Side-chain edits in a minibinder against a DUF427 protein

The surface covered by the binder was a patch of strands and loops on a DUF427 domain-containing protein from Alphaproteobacteria. It combined aromatic and aliphatic side chains with polar groups and exposed backbone. The binder was an 80-residue helical minibinder. All structures and binding effects described here were computed, and would need experiments to confirm them.

Target sequence: MPMSILKIYPAQGTWVVRAGGSVIGESTRALELVQRDWPFVIYFPREDIAGAVLDPSPRKLECDDRGTGEFFHVSSPEGLIENAAYSITAPHDGAEQLKDYLAFDAGKVTVERV

Starting binder: SLKFERKGRKIAERAMKKFKKAGLKAEEFEDFKEKAVEEAKEEIEKLRETDGASDDDLEAAFKRFITYMLQIFQFWLLAN

Co-folded model of the target and the binder:
Amino acid sequence: MPMSILKIYPAQGTWVVRAGGSVIGESTRALELVQRDWPFVIYFPREDIAGAVLDPSPRKLECDDRGTGEFFHVSSPEGLIENAAYSITAPHDGAEQLKDYLAFDAGKVTVERV
Amino acid sequence: SLKFERKGRKIAERAMKKFKKAGLKAEEFEDFKEKAVEEAKEEIEKLRETDGASDDDLEAAFKRFITYMLQIFQFWLLAN
């Protein structure tokens, strides 16, 4: 019995991602994932993130409710931040809107609305 | 209030760093969270004295602590 319904909305306003204090992405087209009993997650269009700071990781994303994909390391002025982002390359039904968007680890980088 | 929200974030980061370093399994998170919440409440309450925090400031810090802790845990689950 699926208990997790994914609701995906345009994220209101402008969102930024900072790594080590440096802005590595800014988007007015981010998506907000909402699901029961979990905090929201902000997903950024790939083109709104500086591609030079993303290094592919051999770690794979396997998520029952979102799909499969890959992780990325994030470069910052203070060094490499391992596995700090992921993208969904093969989304499950209900997560198609998130395909190839990037989500970030709030414990390693700052994601905030400005 | 951003000052206090940032303090909540820092407390969450420290708690989750401890969780990861302890080598705990995902099923052990709920017990860990219970203790981390109690410790966070004590630390946040001290902000009345150290920073002149109002009740609203304390509430903001605590809400951010909870949100950030769960965001970090969820991401950790996806990575492990």

The starting binder met the target through helix 3. Its Leu70, Gln71, Phe73, Gln74 and Leu77 gathered around the target loop carrying Trp38 and Pro39, while its Phe75, Leu78 and Ala79 covered the region around target Phe71 and Tyr86. Binder Ile72 rested on target Gly107. Each candidate was made from the best design so far, called the baseline, and compared with it. All edits were to the binder.

Candidate 1. With p.Gln74Pro engineered into the binder, the target was predicted to find it a far looser partner. Gln74 had hydrogen-bonded to target Gln35 and lain against target Trp38, whereas the proline variant could not be placed reliably. Proline lacks both the side-chain amide and a backbone NH, so it plausibly removed that bond and distorted helix 3.

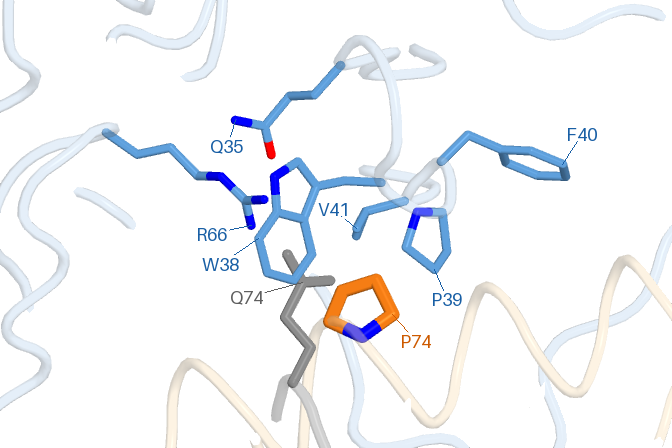
The p.Gln74Pro site with target Gln35, Trp38 and Pro39, showing the old side chain in gray, the new one in orange and target residues in blue. The close-ups each come from a single predicted structure, whose polar contacts are dashed; only those that persist from model to model count as bonds in the text.

Candidate 2. The edit p.Gln74Arg likely made the binder tighter than the baseline, according to the prediction. Arginine kept the contacts with target Gln35 and Trp38, reached target Val41 and hydrogen-bonded to the backbone of target Pro39. Binder Ala79 also gained packing against target Arg59. A long aliphatic stem ending in hydrogen-bond donors apparently suited this site, despite the like charge of target Arg66 nearby. This candidate became the baseline.

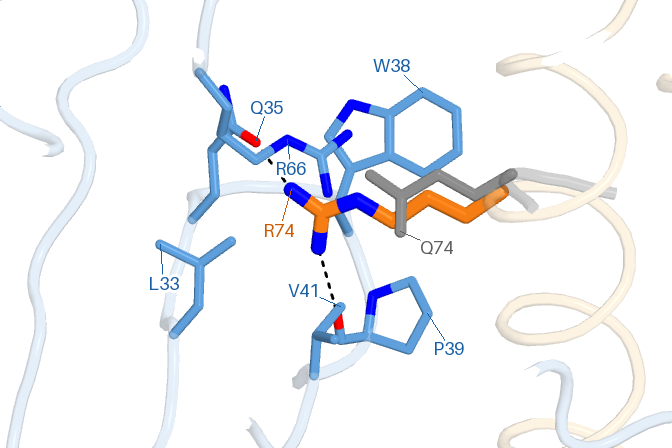
The p.Gln74Arg site with target Gln35, Trp38, Pro39, Val41 and Arg66.

Candidate 3. For p.Arg74Trp, the computed outcome was a binder likely far looser than the baseline. No dependable arrangement of the complex emerged. The broad, rigid indole probably could not follow arginine's path past target Trp38 and Val41, or reproduce its hydrogen bonds to target Gln35 and Pro39.

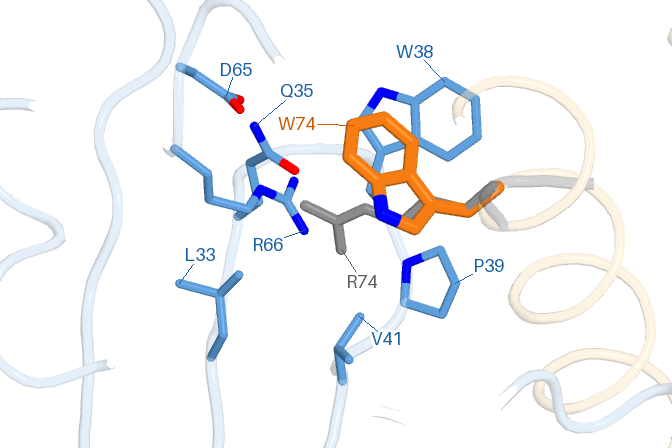
The p.Arg74Trp site with target Gln35, Trp38, Pro39, Val41 and Arg66.

Candidate 4. Relative to the baseline, p.Leu78Gln was predicted to bind far worse. On helix 3, Leu78 had nestled against target Leu61, Cys63 and Tyr86. Glutamine lost the Cys63 contact, kept the others and formed hydrogen bonds to target Arg66 and Tyr86. Burying an amide means stripping water from it, and in this largely hydrophobic patch the new bonds presumably did not repay that cost.

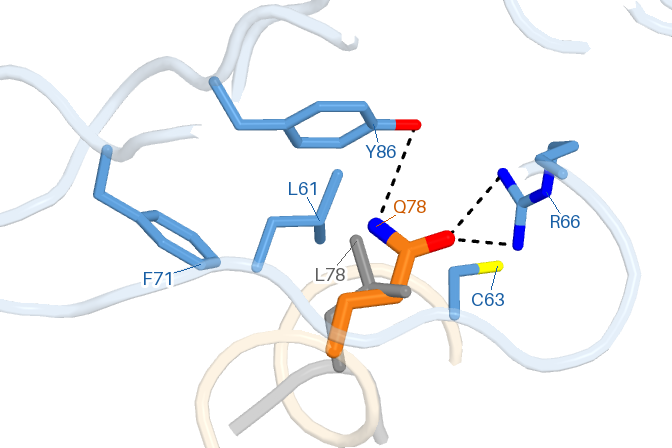
The p.Leu78Gln site with target Leu61, Cys63, Arg66 and Tyr86.

Candidate 5. On p.Arg74Met, the call was worse predicted binding. Methionine lay against target Trp38, Pro39 and Val41, but lacked arginine's hydrogen bonds. Elsewhere, binder Tyr68 gained contact with target Ala106, and binder Ala79 lost its packing against target Arg59. The result suggested that a long, flexible nonpolar chain supplied only part of what arginine offered.

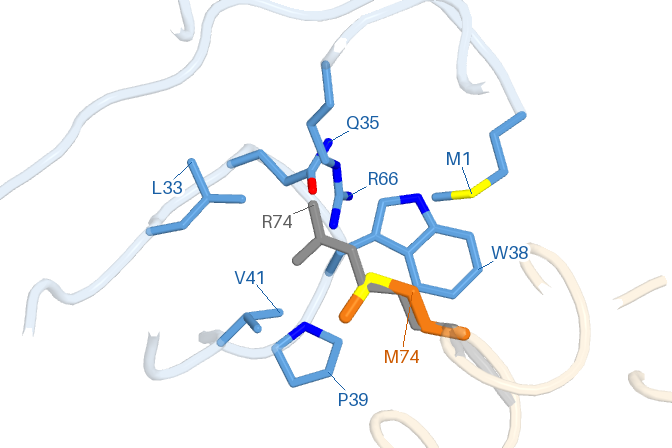
The p.Arg74Met site with target Gln35, Trp38, Pro39 and Val41.

Candidate 6. With p.Glu13Asn and p.Phe75Lys together, modelled affinity seemed far lower than the baseline's, and the binder's placement was uncertain. Glu13, on helix 1, had only grazed target Ala106 and Gly107. Phe75, on helix 3, had sat among target Phe71, Ala84, Ala85, Tyr86, Phe104 and Asp105. Putting a charge into that mostly nonpolar pocket was a plausible cause, but the effects of the two edits could not be separated.

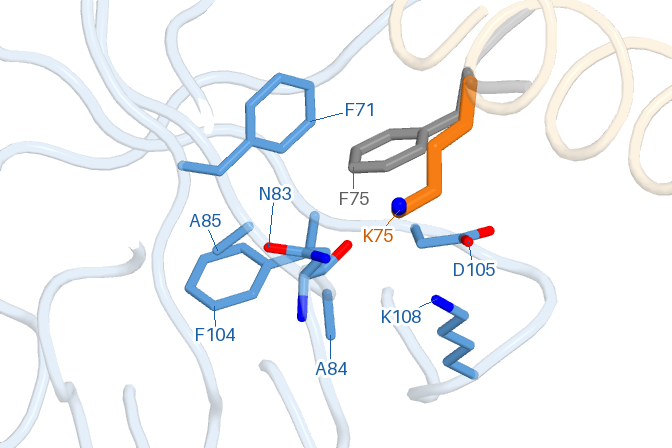
The p.Phe75Lys site, with the variant laid onto the earlier design's pose, beside target Phe71, Ala84, Ala85, Phe104 and Asp105.

Candidate 7. With p.Thr67Gln and p.Leu77Phe built into helix 3, the binder was expected to be a much looser partner. Thr67 had skimmed target Pro39 and Phe40, and glutamine settled against Phe40. Leu77 had leaned on target Trp38, but phenylalanine found no lasting contact. Binder Leu2 now touched target Arg113 and Val114, and binder Glu5 formed a salt bridge with that arginine. Meanwhile, binder Arg74 and Ala79 lost their packing against target Val41 and Arg59, respectively. These scattered changes suggested a shifted binder, though neither edit could be blamed alone.

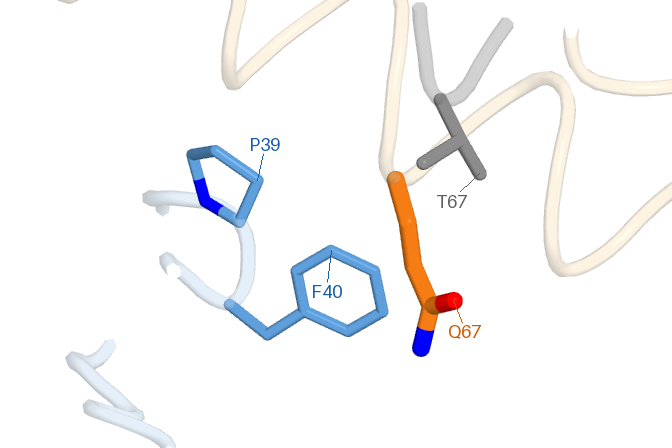
The p.Thr67Gln site with target Pro39 and Phe40.

Candidate 8. The edit p.Ile72Ser likely made the binder looser than the baseline, by the computed estimate. From helix 3, Ile72 had covered target Ala106 and Gly107, whereas serine hydrogen-bonded to target Asp105. Binder Gln71 gained packing against target Ala106, as did binder Arg74 against target Pro39. These additions apparently did not make up for isoleucine's close nonpolar fit against the loop.

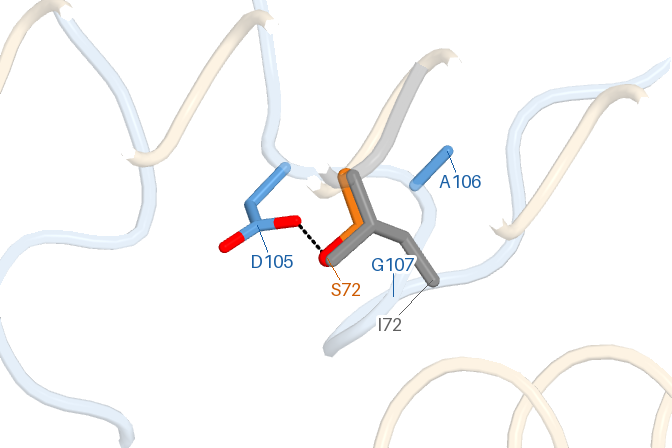
The p.Ile72Ser site with target Asp105, Ala106 and Gly107.

Candidate 9. For p.Ile72Phe, the predicted outcome was a far looser binder, with no trustworthy position on the target. Phenylalanine preserved the hydrophobic character of isoleucine but changed its size and shape. Target Ala106 and Gly107 presented little more than backbone, so helix 3 may have approached too closely to leave room for a ring.

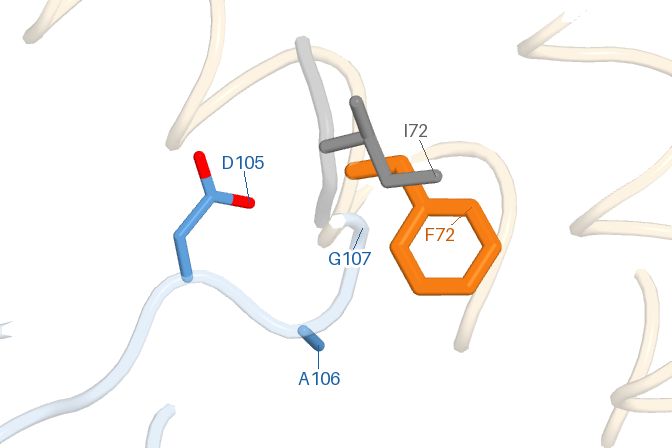
The p.Ile72Phe site with target Asp105, Ala106 and Gly107.

Candidate 10. Relative to the baseline, p.Arg9His probably bound worse in the model. Arg9, on helix 1, had made only glancing contact with target Thr110. Histidine rested against that residue and hydrogen-bonded to the backbone of target Ala106, while binder Arg6 came near the like charge of target Arg18. Repulsion may have contributed, but the contacts did not clearly explain the loss.

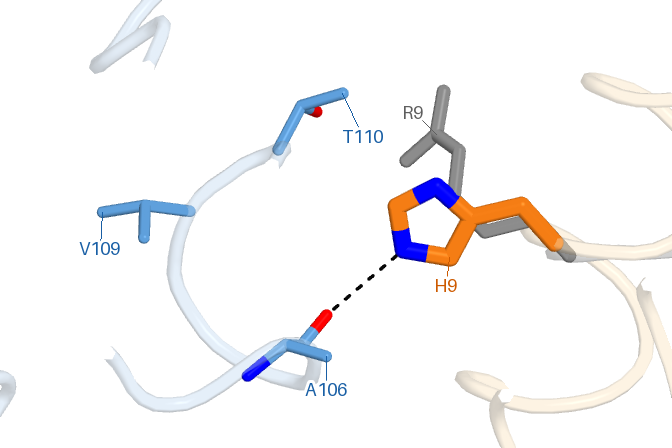
The p.Arg9His site with target Ala106, Val109 and Thr110.

Candidate 11. On p.Arg74Trp with p.Phe75Val, the call was far worse predicted binding, and the geometry of the complex remained unresolved. The pair removed both arginine's hydrogen-bonding tip and the ring that had sat between target Phe71 and Phe104. Valine probably underfilled that pocket, but tryptophan alone had already caused a large predicted loss, so valine's share was unknown.

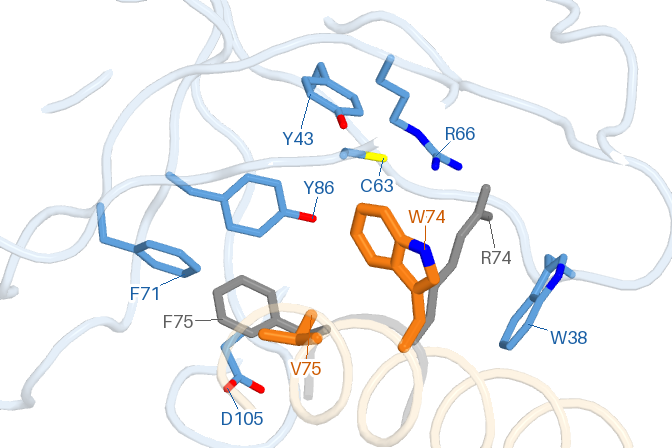
The p.Arg74Trp and p.Phe75Val sites with target Trp38, Arg66, Phe71, Tyr86 and Asp105.

Candidate 12. The p.Ile72Tyr variant's computed affinity appeared far lower than the baseline's. Isoleucine had fitted against target Ala106 and Gly107, but tyrosine, like phenylalanine, gave no credible bound structure. Together with the serine result, this suggested that the loop preferred a medium-sized aliphatic partner.

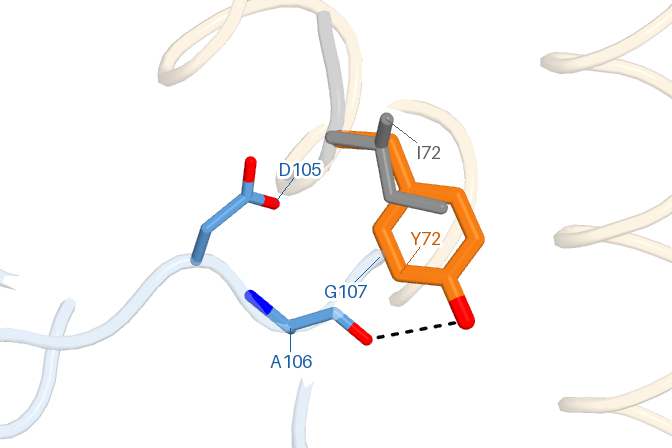
The p.Ile72Tyr site with target Asp105, Ala106 and Gly107.

Candidate 13. With p.Arg74Val introduced, the target was expected to find the binder a looser partner. Valine touched target Trp38 and Pro39, but arginine's hydrogen bonds and its reach to target Val41 were gone. Binder Ala79 also lost contact with target Arg59. As with methionine, nonpolar packing alone seemed an incomplete substitute.

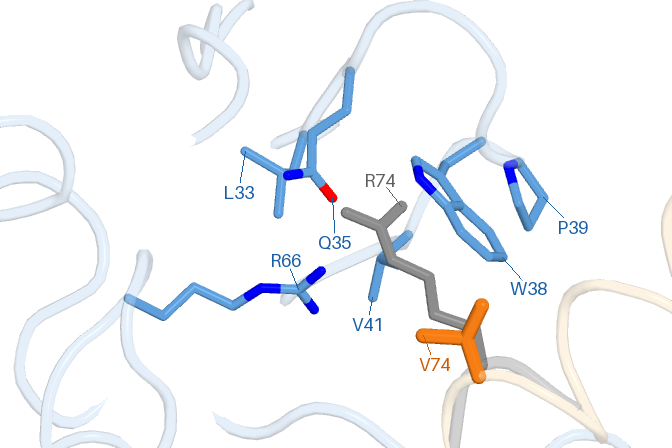
The p.Arg74Val site with target Gln35, Trp38, Pro39 and Val41.

Candidate 14. The edit p.Glu13Asp was predicted to make the binder far looser than the baseline, and left its placement in doubt. Glu13 had merely brushed target Ala106 and Gly107, so the contacts did not explain a loss this large. Aspartate holds the same charge closer to the backbone and favors helices less, which might have unsettled helix 1.

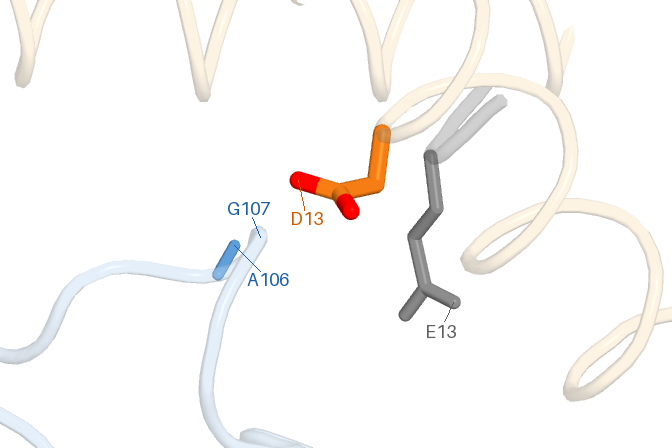
The p.Glu13Asp site with target Ala106 and Gly107.

Candidate 15. For p.Ala79Leu, the computed outcome was a binder likely tighter than the baseline. Near the end of helix 3, alanine had rested only against target Arg59. Leucine kept that contact and extended to target Phe71 and Asn83, while its backbone hydrogen-bonded to Arg59. The larger side chain plausibly covered surface that alanine had left open. This candidate became the baseline, carrying Arg74 and Leu79.

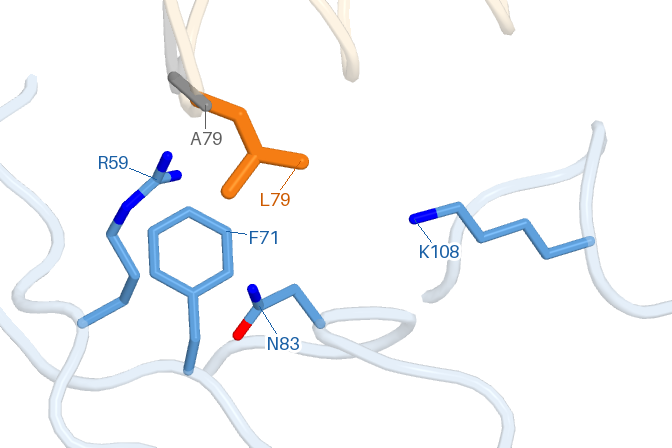
The p.Ala79Leu site with target Arg59, Phe71 and Asn83.

Candidate 16. With p.Glu13Gln and p.Tyr68Thr together, predicted affinity seemed higher than the baseline's. Glu13 had scarcely reached target Ala106, whereas glutamine hydrogen-bonded to its backbone. On helix 3, position 68 exchanged a faint contact with target Val111 for one with Ala106. Binder Arg6 gained a salt bridge to target Glu112, while also nearing the positive charge of target Arg18. An amide can donate a hydrogen bond where a carboxylate cannot, which may have helped, but neither edit was tested alone. Both were carried into the baseline.

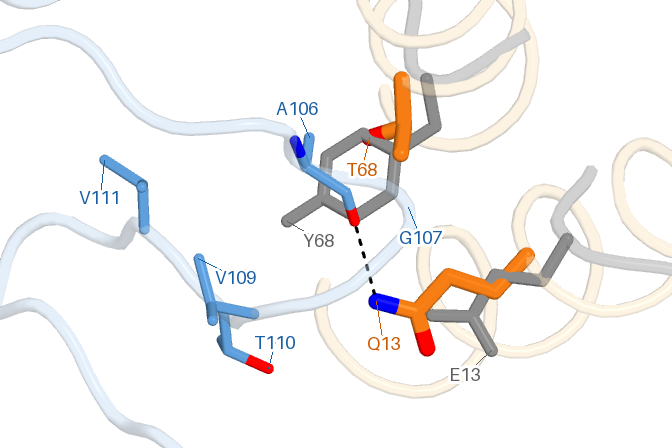
The p.Glu13Gln and p.Tyr68Thr sites with target Ala106, Gly107 and Val111.

Candidate 17. With p.Leu78Val in place, the binder was predicted to be a looser partner. Valine retained leucine's contacts with target Leu61 and Tyr86 but fell short of target Cys63. Glutamine had lost the same contact, suggesting that this patch called for leucine's shape as well as its nonpolar character.

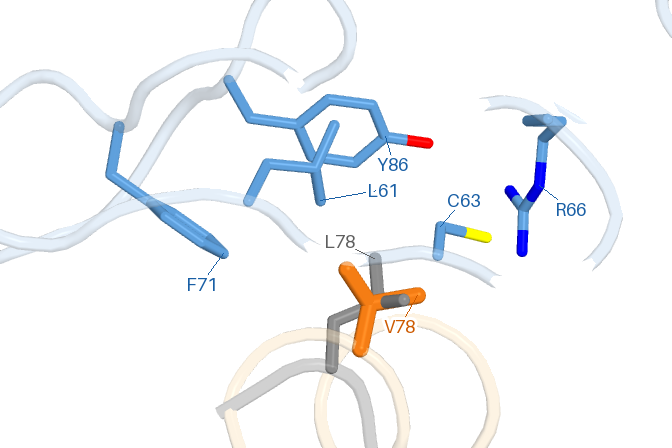
The p.Leu78Val site with target Leu61, Cys63 and Tyr86.

Candidate 18. Relative to the baseline, p.Leu79Thr was predicted to bind about the same. Threonine still lay against target Arg59 and Phe71, but lost the backbone hydrogen bond to Arg59 and the contact with target Asn83. The packing shared by leucine and threonine therefore seemed to matter more than those extra interactions. The baseline kept Leu79.

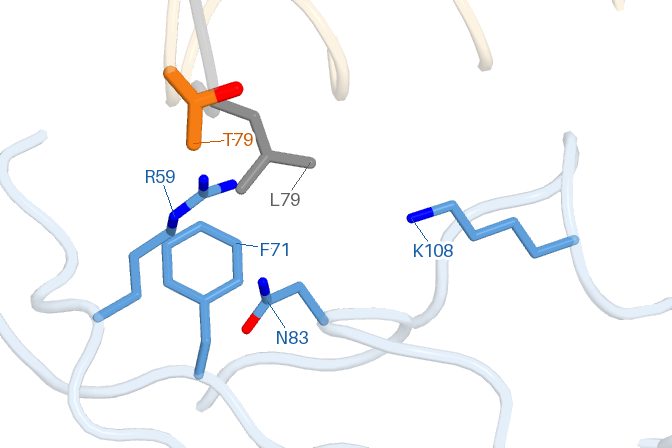
The p.Leu79Thr site with target Arg59, Phe71 and Asn83.

The best design overall was candidate 16, which combined p.Glu13Gln, p.Tyr68Thr, p.Gln74Arg and p.Ala79Leu. It was predicted to bind far better than the starting binder, and its interface was modelled with confidence.

Final binder: SLKFERKGRKIAQRAMKKFKKAGLKAEEFEDFKEKAVEEAKEEIEKLRETDGASDDDLEAAFKRFITTMLQIFRFWLLLN

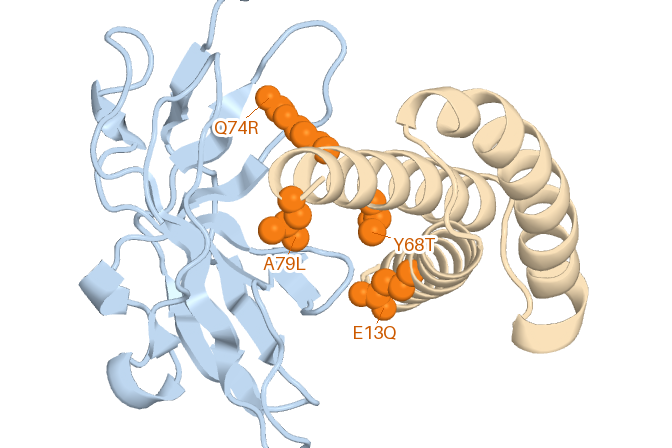
The whole final complex, with the target in pale blue, the binder in pale orange and the side chains that differ from the start as orange spheres.

Taken together, the predictions favored an interface carried by helix 3. At binder position 74 they preferred arginine, long enough to lie along target Trp38 and Val41 and able to hydrogen-bond to target Gln35 and the Pro39 backbone. They favored a medium aliphatic residue, isoleucine, at 72, leucine at 78, and a side chain at 79 that reached target Phe71, as leucine and threonine both did. Binder Phe75 filled the aromatic pocket, although it was never edited alone. Binder Thr67, Leu70, Gln71, Phe73 and Leu77 held the target loop from Trp38 to Phe40. Helix 1 added polar support, with Gln13 bonding to the backbone of target Ala106, and binder Arg6 and Arg9 pairing with target Glu112.

The predictions disfavored proline, tryptophan, methionine and valine at binder position 74, aromatic rings and serine at 72, glutamine and valine at 78, aspartate at 13 and histidine at 9. They also disfavored the paired edits that replaced binder Phe75 or Leu77. On the target's nonpolar patches, they favored a well-fitted hydrophobic side chain over one that traded that fit for new hydrogen bonds.